The starting design is a 64-residue helical minibinder that rests its second and third helices against a largely loop-built surface of a bacterial DUF3471 domain-containing protein.

Target sequence: LPTYAGTYDSAYWGPATISATESGLILTIGPARREYPLRHWEGDTFAFDPSGENAPPGSVSSARFADGTLTIDYFDENGLGTFTRGN

Starting design: SPEDEIRKMLKEKMAELDKQGLSKSEFLIEFLEYAHALKQAMDPENAEIVSEIFNELLAEIINQ

Backbone model:
Amino acid sequence: LPTYAGTYDSAYWGPATISATESGLILTIGPARREYPLRHWEGDTFAFDPSGENAPPGSVSSARFADGTLTIDYFDENGLGTFTRGN
Amino acid sequence: SPEDEIRKMLKEKMAELDKQGLSKSEFLIEFLEYAHALKQAMDPENAEIVSEIFNELLAEIINQ
Repeated sequence: LPTYAGTYDSAYWGPATISATESGLILTIGPARREYPLRHWEGDTFAFDPSGENAPPGSVSSARFADGTLTIDYFDENGLGTFTRGN
Repeated sequence: SPEDEIRKMLKEKMAELDKQGLSKSEFLIEFLEYAHALKQAMDPENAEIVSEIFNELLAEIINQ
């Protein structure tokens, strides 16, 4: 099974960390290290609510894993939403 | 015009963030969060204008 867990880096948005827990995958990102539970959607694509626990309804972002990258729709402005796995 | 007003709001936010001594990624994430919040508060036509101007300003930041 491919493992999604790890740190994915962006020169613009900083590191995004994926943690595997009993409840599933958790995305941690940003200077405040906000945590977002990922919901499985299809294949290697997951979804989360970027506004967090007090989010208005309707805020959903995808998170797609492919070939050592993580592409997050919420950060994909100007095509900059792809984070690359660091070793 | 709506474009002029939106550009002013985004530039004022950039100036506010510049005063906070943030790292580049902190600045960009806060700016992105503001843009998303602004789009959520507006009708679809104005939200599209926010997206267009935000991407223009973001390109200026990352390219220069």

On helix 2, the binder's Leu28, Ile29 and Leu32 lie against a patch formed by the target's Tyr12, Trp13, Pro31, Tyr74 and Phe75, while its His36 hydrogen-bonds to the target's Tyr74 backbone and its Lys39 pairs with the target's Glu77. Helix 3 meets the target's Tyr12, Glu77, Asn78 and Leu80. All structures and outcomes here are computed, by comparing predicted interfaces, rather than measured.

The first variant combines S25P, E33D and F54Y, and its predicted effect is beneficial. Binder Pro25 keeps serine's contact with target Trp13 and adds Gly14 and Pro31. Where the binder's Glu33 only grazed target Arg34 and Tyr74, Asp33 forms a salt bridge with the former and a hydrogen bond with the latter, perhaps because the shorter chain places its carboxylate better. Binder Tyr54 meets target Glu77 as phenylalanine did. The three mutations go forward together as the current lead.

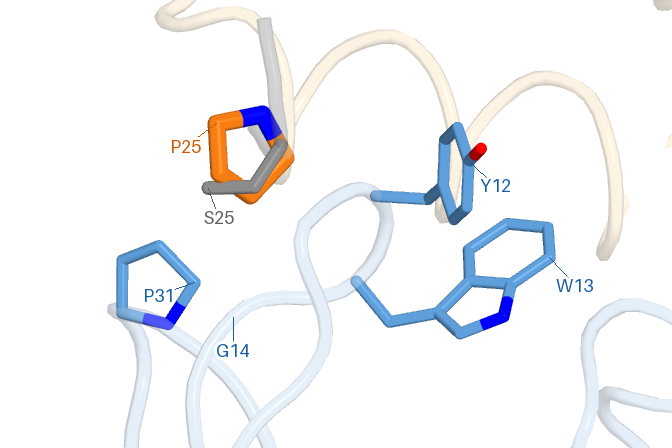
S25P beside target Tyr12, Trp13, Gly14 and Pro31, with the old side chain gray, the new one orange and target residues blue. Here and below, any dashes link polar atoms that lie close in one sampled model; a bond that most other predictions lack is treated as absent in the text.

Introducing I29L, L32R and Q40D seems to hurt predicted binding severely. The model cannot place this binder reliably, so its contacts cannot be read. In the lead, binder Ile29 and Leu32 both touch target Trp13 and Phe75, an aromatic surface that may accommodate a charged arginine poorly.

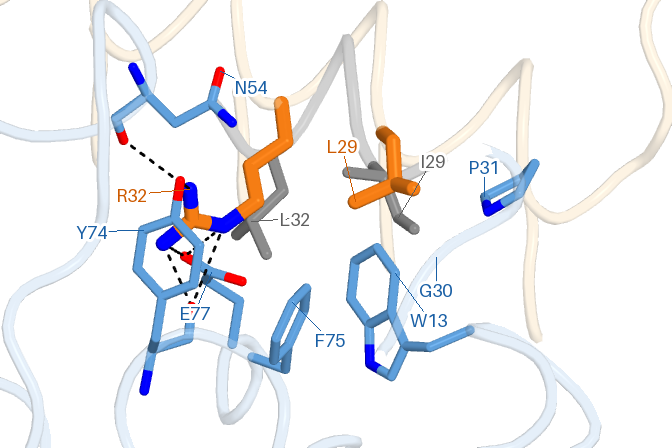
L32R and I29L near target Trp13, Pro31, Tyr74 and Phe75.

Together, E26Y, Y34L and I62V amount to a large predicted setback. Binder Tyr26 adds target Ala32 to glutamate's contact with Pro31, binder Val62 still reaches target Tyr12, and binder position 34 stays clear of the target. The binder's Pro25 loses target Trp13, but the contacts hardly explain so large a decline.

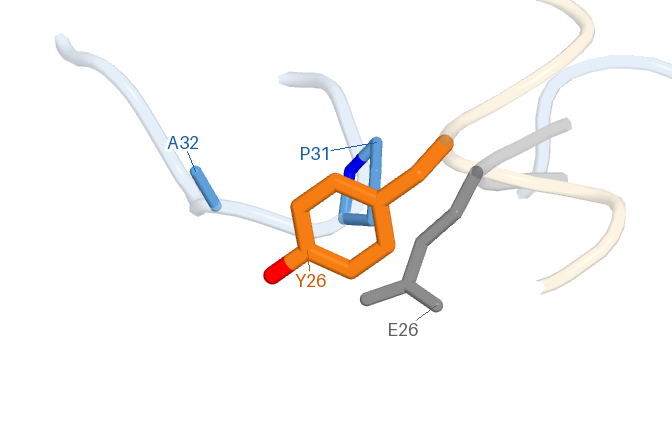
E26Y beside target Pro31 and Ala32.

The computed verdict on E26D, L32N and L58F is favorable. Binder Asp26 stays against target Pro31 and gains a hydrogen bond to the Ala32 backbone. Binder Asn32 gives up leucine's contact with target Phe75 but keeps Trp13 and hydrogen-bonds to the Tyr74 backbone. Binder Phe58 extends beyond target Asn78 to Trp13 and Leu80. Backbone bonding and broader hydrophobic cover could both contribute, and this variant becomes the current lead.

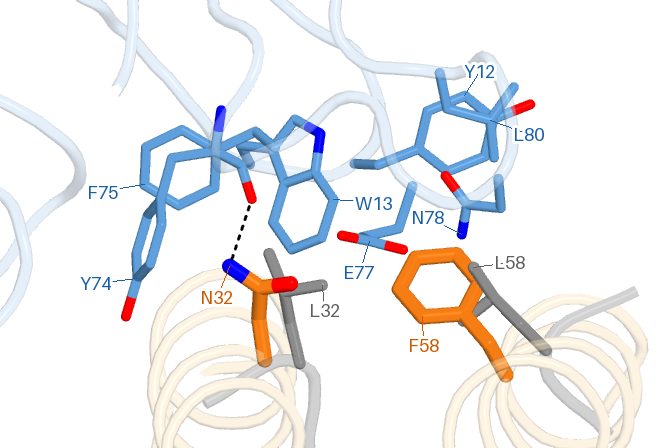
L32N and L58F among target Tyr12, Trp13, Tyr74, Phe75, Asn78 and Leu80.

On its own, A35M appears to help binding in the model. The binder's alanine had no lasting contact with the target, whereas methionine reaches target Glu77, probably filling space beside the aliphatic part of that side chain. Binder Glu30 and Asp33 also gain contact with target Asn54. Met35 joins the current lead.

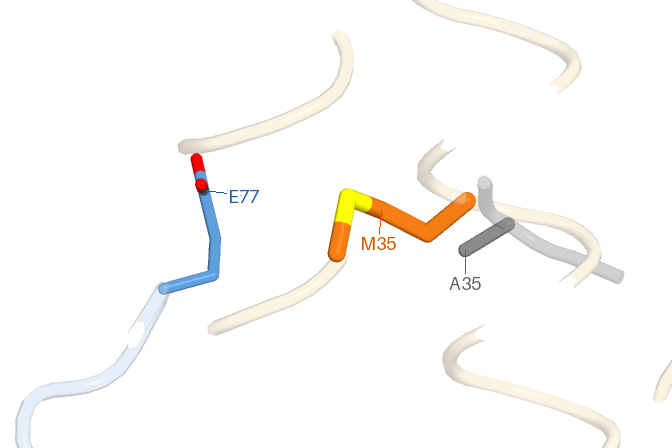
A35M beside target Glu77.

The combination of D33E, Y54F and F58L is a predicted step back. Binder Glu33 retains the salt bridge to target Arg34 but loses aspartate's hydrogen bond to Tyr74. Binder Leu58 touches only target Asn78, leaving Tyr12, Trp13 and Leu80, which phenylalanine covered. Either loss could matter, while binder position 54 remains against target Glu77.

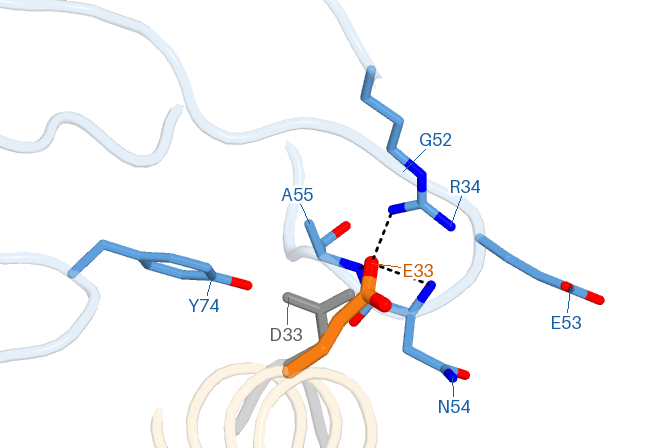
D33E near target Arg34, Asn54, Ala55 and Tyr74.

Tested alone, Y54F is computed to be inconsequential, and the lead keeps tyrosine. Either ring rests against target Glu77, so the hydroxyl seems dispensable. The preceding decline therefore more likely arises from D33E, F58L or both.

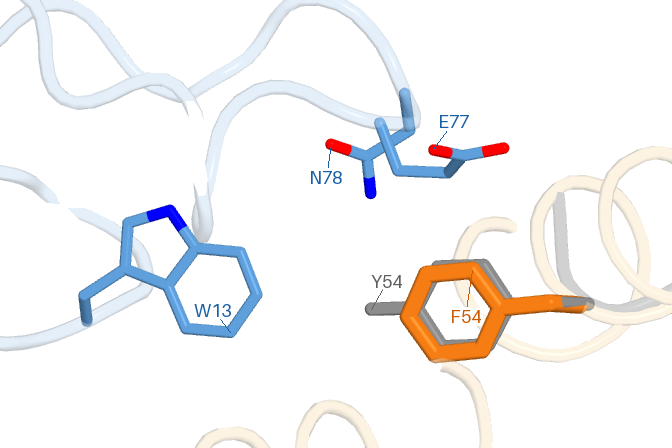
Y54F near target Trp13, Glu77 and Asn78.

The D26F, D33W and H36W variant looks very damaging to predicted binding. Binder Phe26 loses the hydrogen bond to the target's Ala32 backbone. Binder Trp33 touches target Pro50 and Tyr74 but forfeits the Arg34 salt bridge and Tyr74 hydrogen bond, while binder Trp36 preserves histidine's bond to the Tyr74 backbone. Bulky rings apparently substitute poorly for the short acids, though no mutation is isolated.

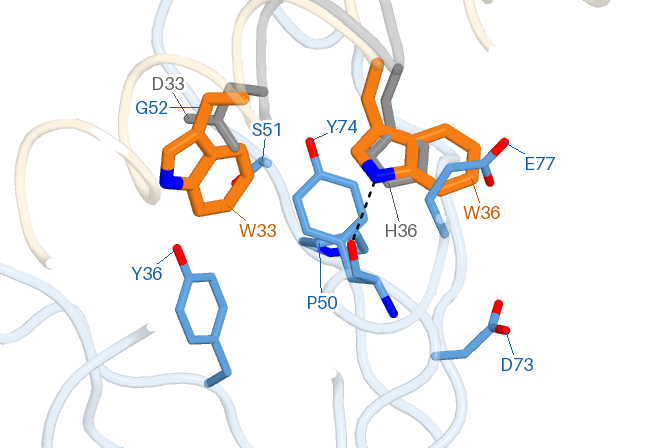
D33W and H36W near target Pro50, Tyr74 and Glu77.

Taken together, M35S, Q40A and N55S are a modelled setback. Binder Ser35 only brushes target Glu77, against which methionine lay. Binder Ala40 keeps glutamine's contact with target Pro56, and binder Ser55 hydrogen-bonds to target Asn78, which asparagine touched. Losing methionine's reach is a plausible cause, consistent with the gain from A35M.

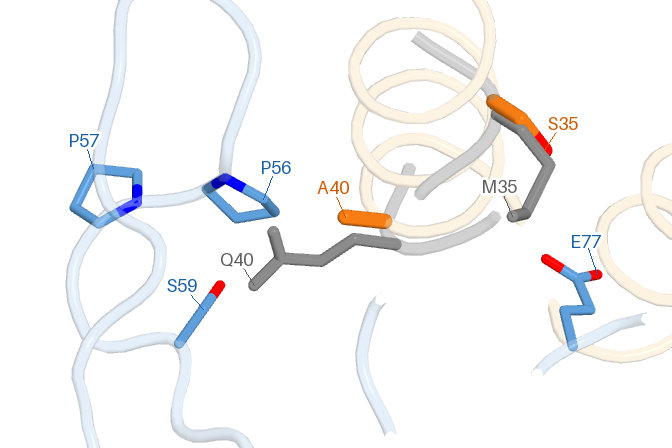
Q40A and M35S near target Pro56, Ser59 and Glu77.

The prediction for K13H, N32Y and I62W is strongly detrimental, with no trustworthy binding arrangement to inspect. In the lead, binder Lys13 scarcely reaches the target, but binder Asn32 sits against target Trp13 and binder Ile62 against target Tyr12. Larger rings could crowd either site.

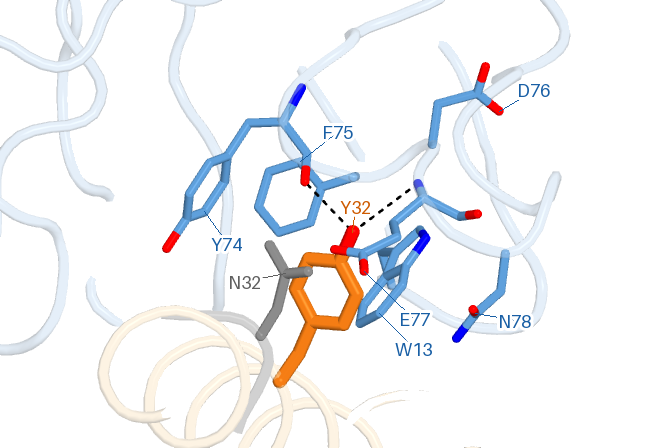
N32Y near target Trp13, Tyr74 and Phe75.

By itself, N32R is expected to weaken binding greatly. Arginine keeps asparagine's Trp13 contact and Tyr74 backbone bond on the target and even adds Phe75, while binder Asp26, Glu30 and Asp33 lose contacts. Since leucine and asparagine are both accommodated, arginine's length or partly buried charge is the likely difficulty, and may also underlie the result with L32R.

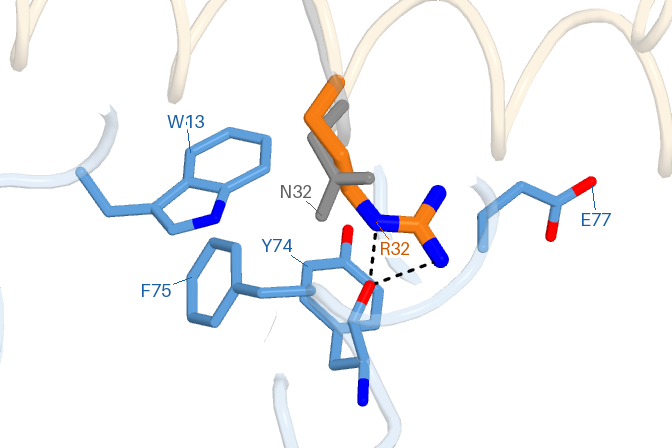
N32R among target Trp13, Tyr74, Phe75 and Glu77.

Combining Q40A, N55S and N63S gives a neutral change in the prediction, and the lead stands. Binder Ala40 still meets target Pro56, binder Ser55 is left at the fringe of target Asn78, and binder position 63 remains off the interface. Tolerance of Q40A and N55S here points to M35S as the cost when those three were combined.

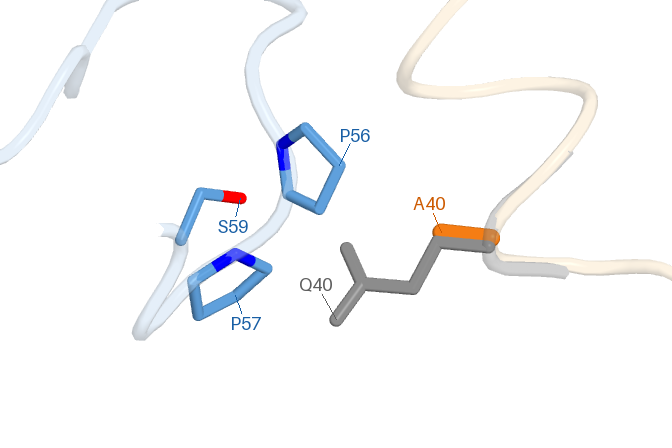
Q40A near target Pro56, Pro57 and Ser59.

The E30D, A37G and K39R variant is judged inconsequential by the model. Binder Asp30 and Arg39 preserve the salt bridges to target Arg34 and Glu77, respectively, as suits substitutions that conserve charge. Binder Glu30's hydrogen bond to target Asn54 disappears and binder Gly37 nearly loses target Pro56, without evident net cost.

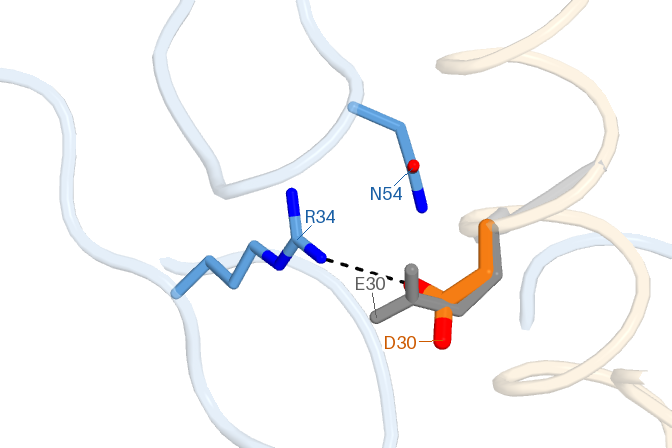
E30D beside target Arg34 and Asn54.

K13R seems not to matter for predicted binding. The binder's lysine, on helix 1, only skims target Asn54, and arginine makes no sustained contact, so the position appears peripheral.

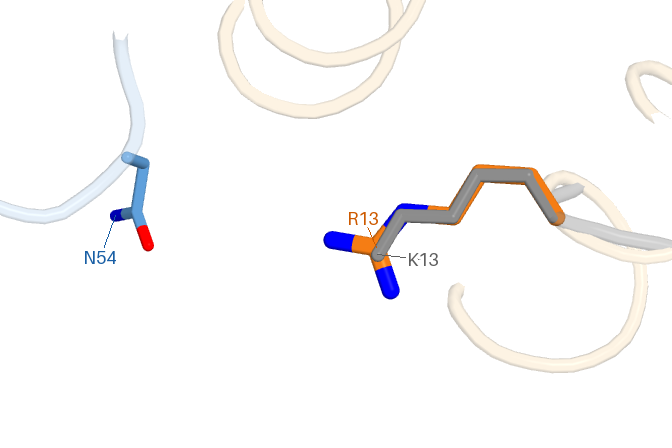
K13R near target Asn54.

The set L28E, I29M and N55V is a major computed setback. Binder Glu28 keeps target Tyr12 but loses leucine's contact with Trp13, and a carboxylate probably suits this aromatic patch badly. Binder Met29 retains isoleucine's contacts with target Arg34 and Phe75, while binder Val55 loosens from target Asn78. The binder's Asp26 backbone bond also goes, so blame cannot be assigned to one mutation.

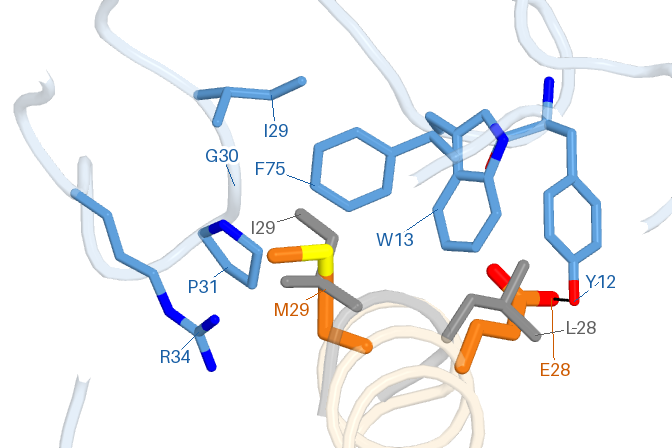
I29M and L28E near target Tyr12, Trp13, Arg34 and Phe75.

The charge reversal E30K is predicted to have little effect and is not retained. The binder's glutamate paired with target Arg34 and hydrogen-bonded to Asn54, whereas lysine pairs with target Glu53. Having partners of both signs nearby may explain the tolerance.

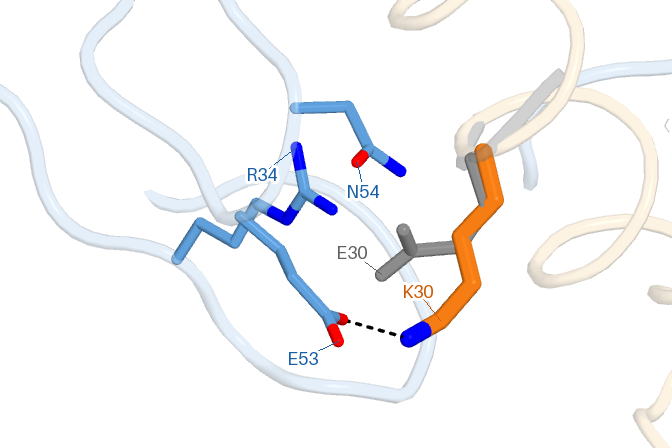
E30K among target Arg34, Glu53 and Asn54.

The best design overall is the lead established by A35M, carrying S25P, E26D, L32N, E33D, A35M, F54Y and L58F. Its interface is confidently modelled, and its predicted binding is far better than that of the start.

Final design: SPEDEIRKMLKEKMAELDKQGLSKPDFLIEFNDYMHALKQAMDPENAEIVSEIYNELFAEIINQ

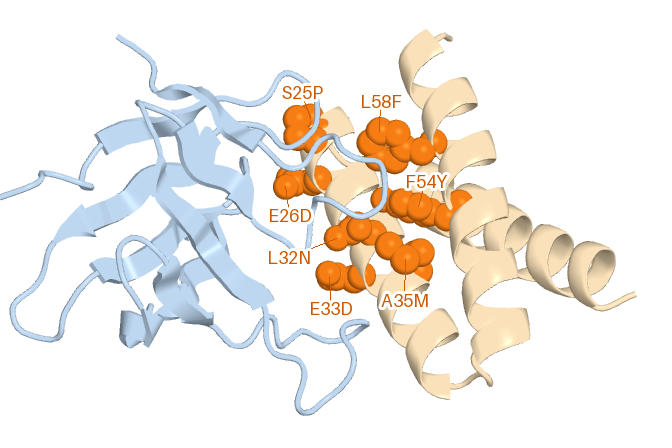
The final complex, with the target pale blue, the binder pale orange and side chains differing from the start as orange spheres.

For this target, the predictions favor nonpolar cover of its Tyr12, Trp13 and Phe75, supplied by the binder's Pro25, Leu28, Ile29, Phe58 and Ile62. They favor short polar side chains alongside: binder Asp26 at the target's Ala32 backbone, binder Asn32 with His36 at its Tyr74 backbone, and binder Asp33 between its Arg34 and Tyr74. Most of these preferences rest on combined mutations. The target's Glu77 is best met by a long nonpolar side chain at binder position 35, with a positive charge at 39 and either aromatic ring tested at 54. Binder positions 13, 30, 37, 40, 55 and 63 tolerate some change. The clearest thing to avoid is arginine at binder position 32; serine at 35 is also disfavored and, less certainly, so are an acid at 28 and bulky aromatics at 26, 32 and 33.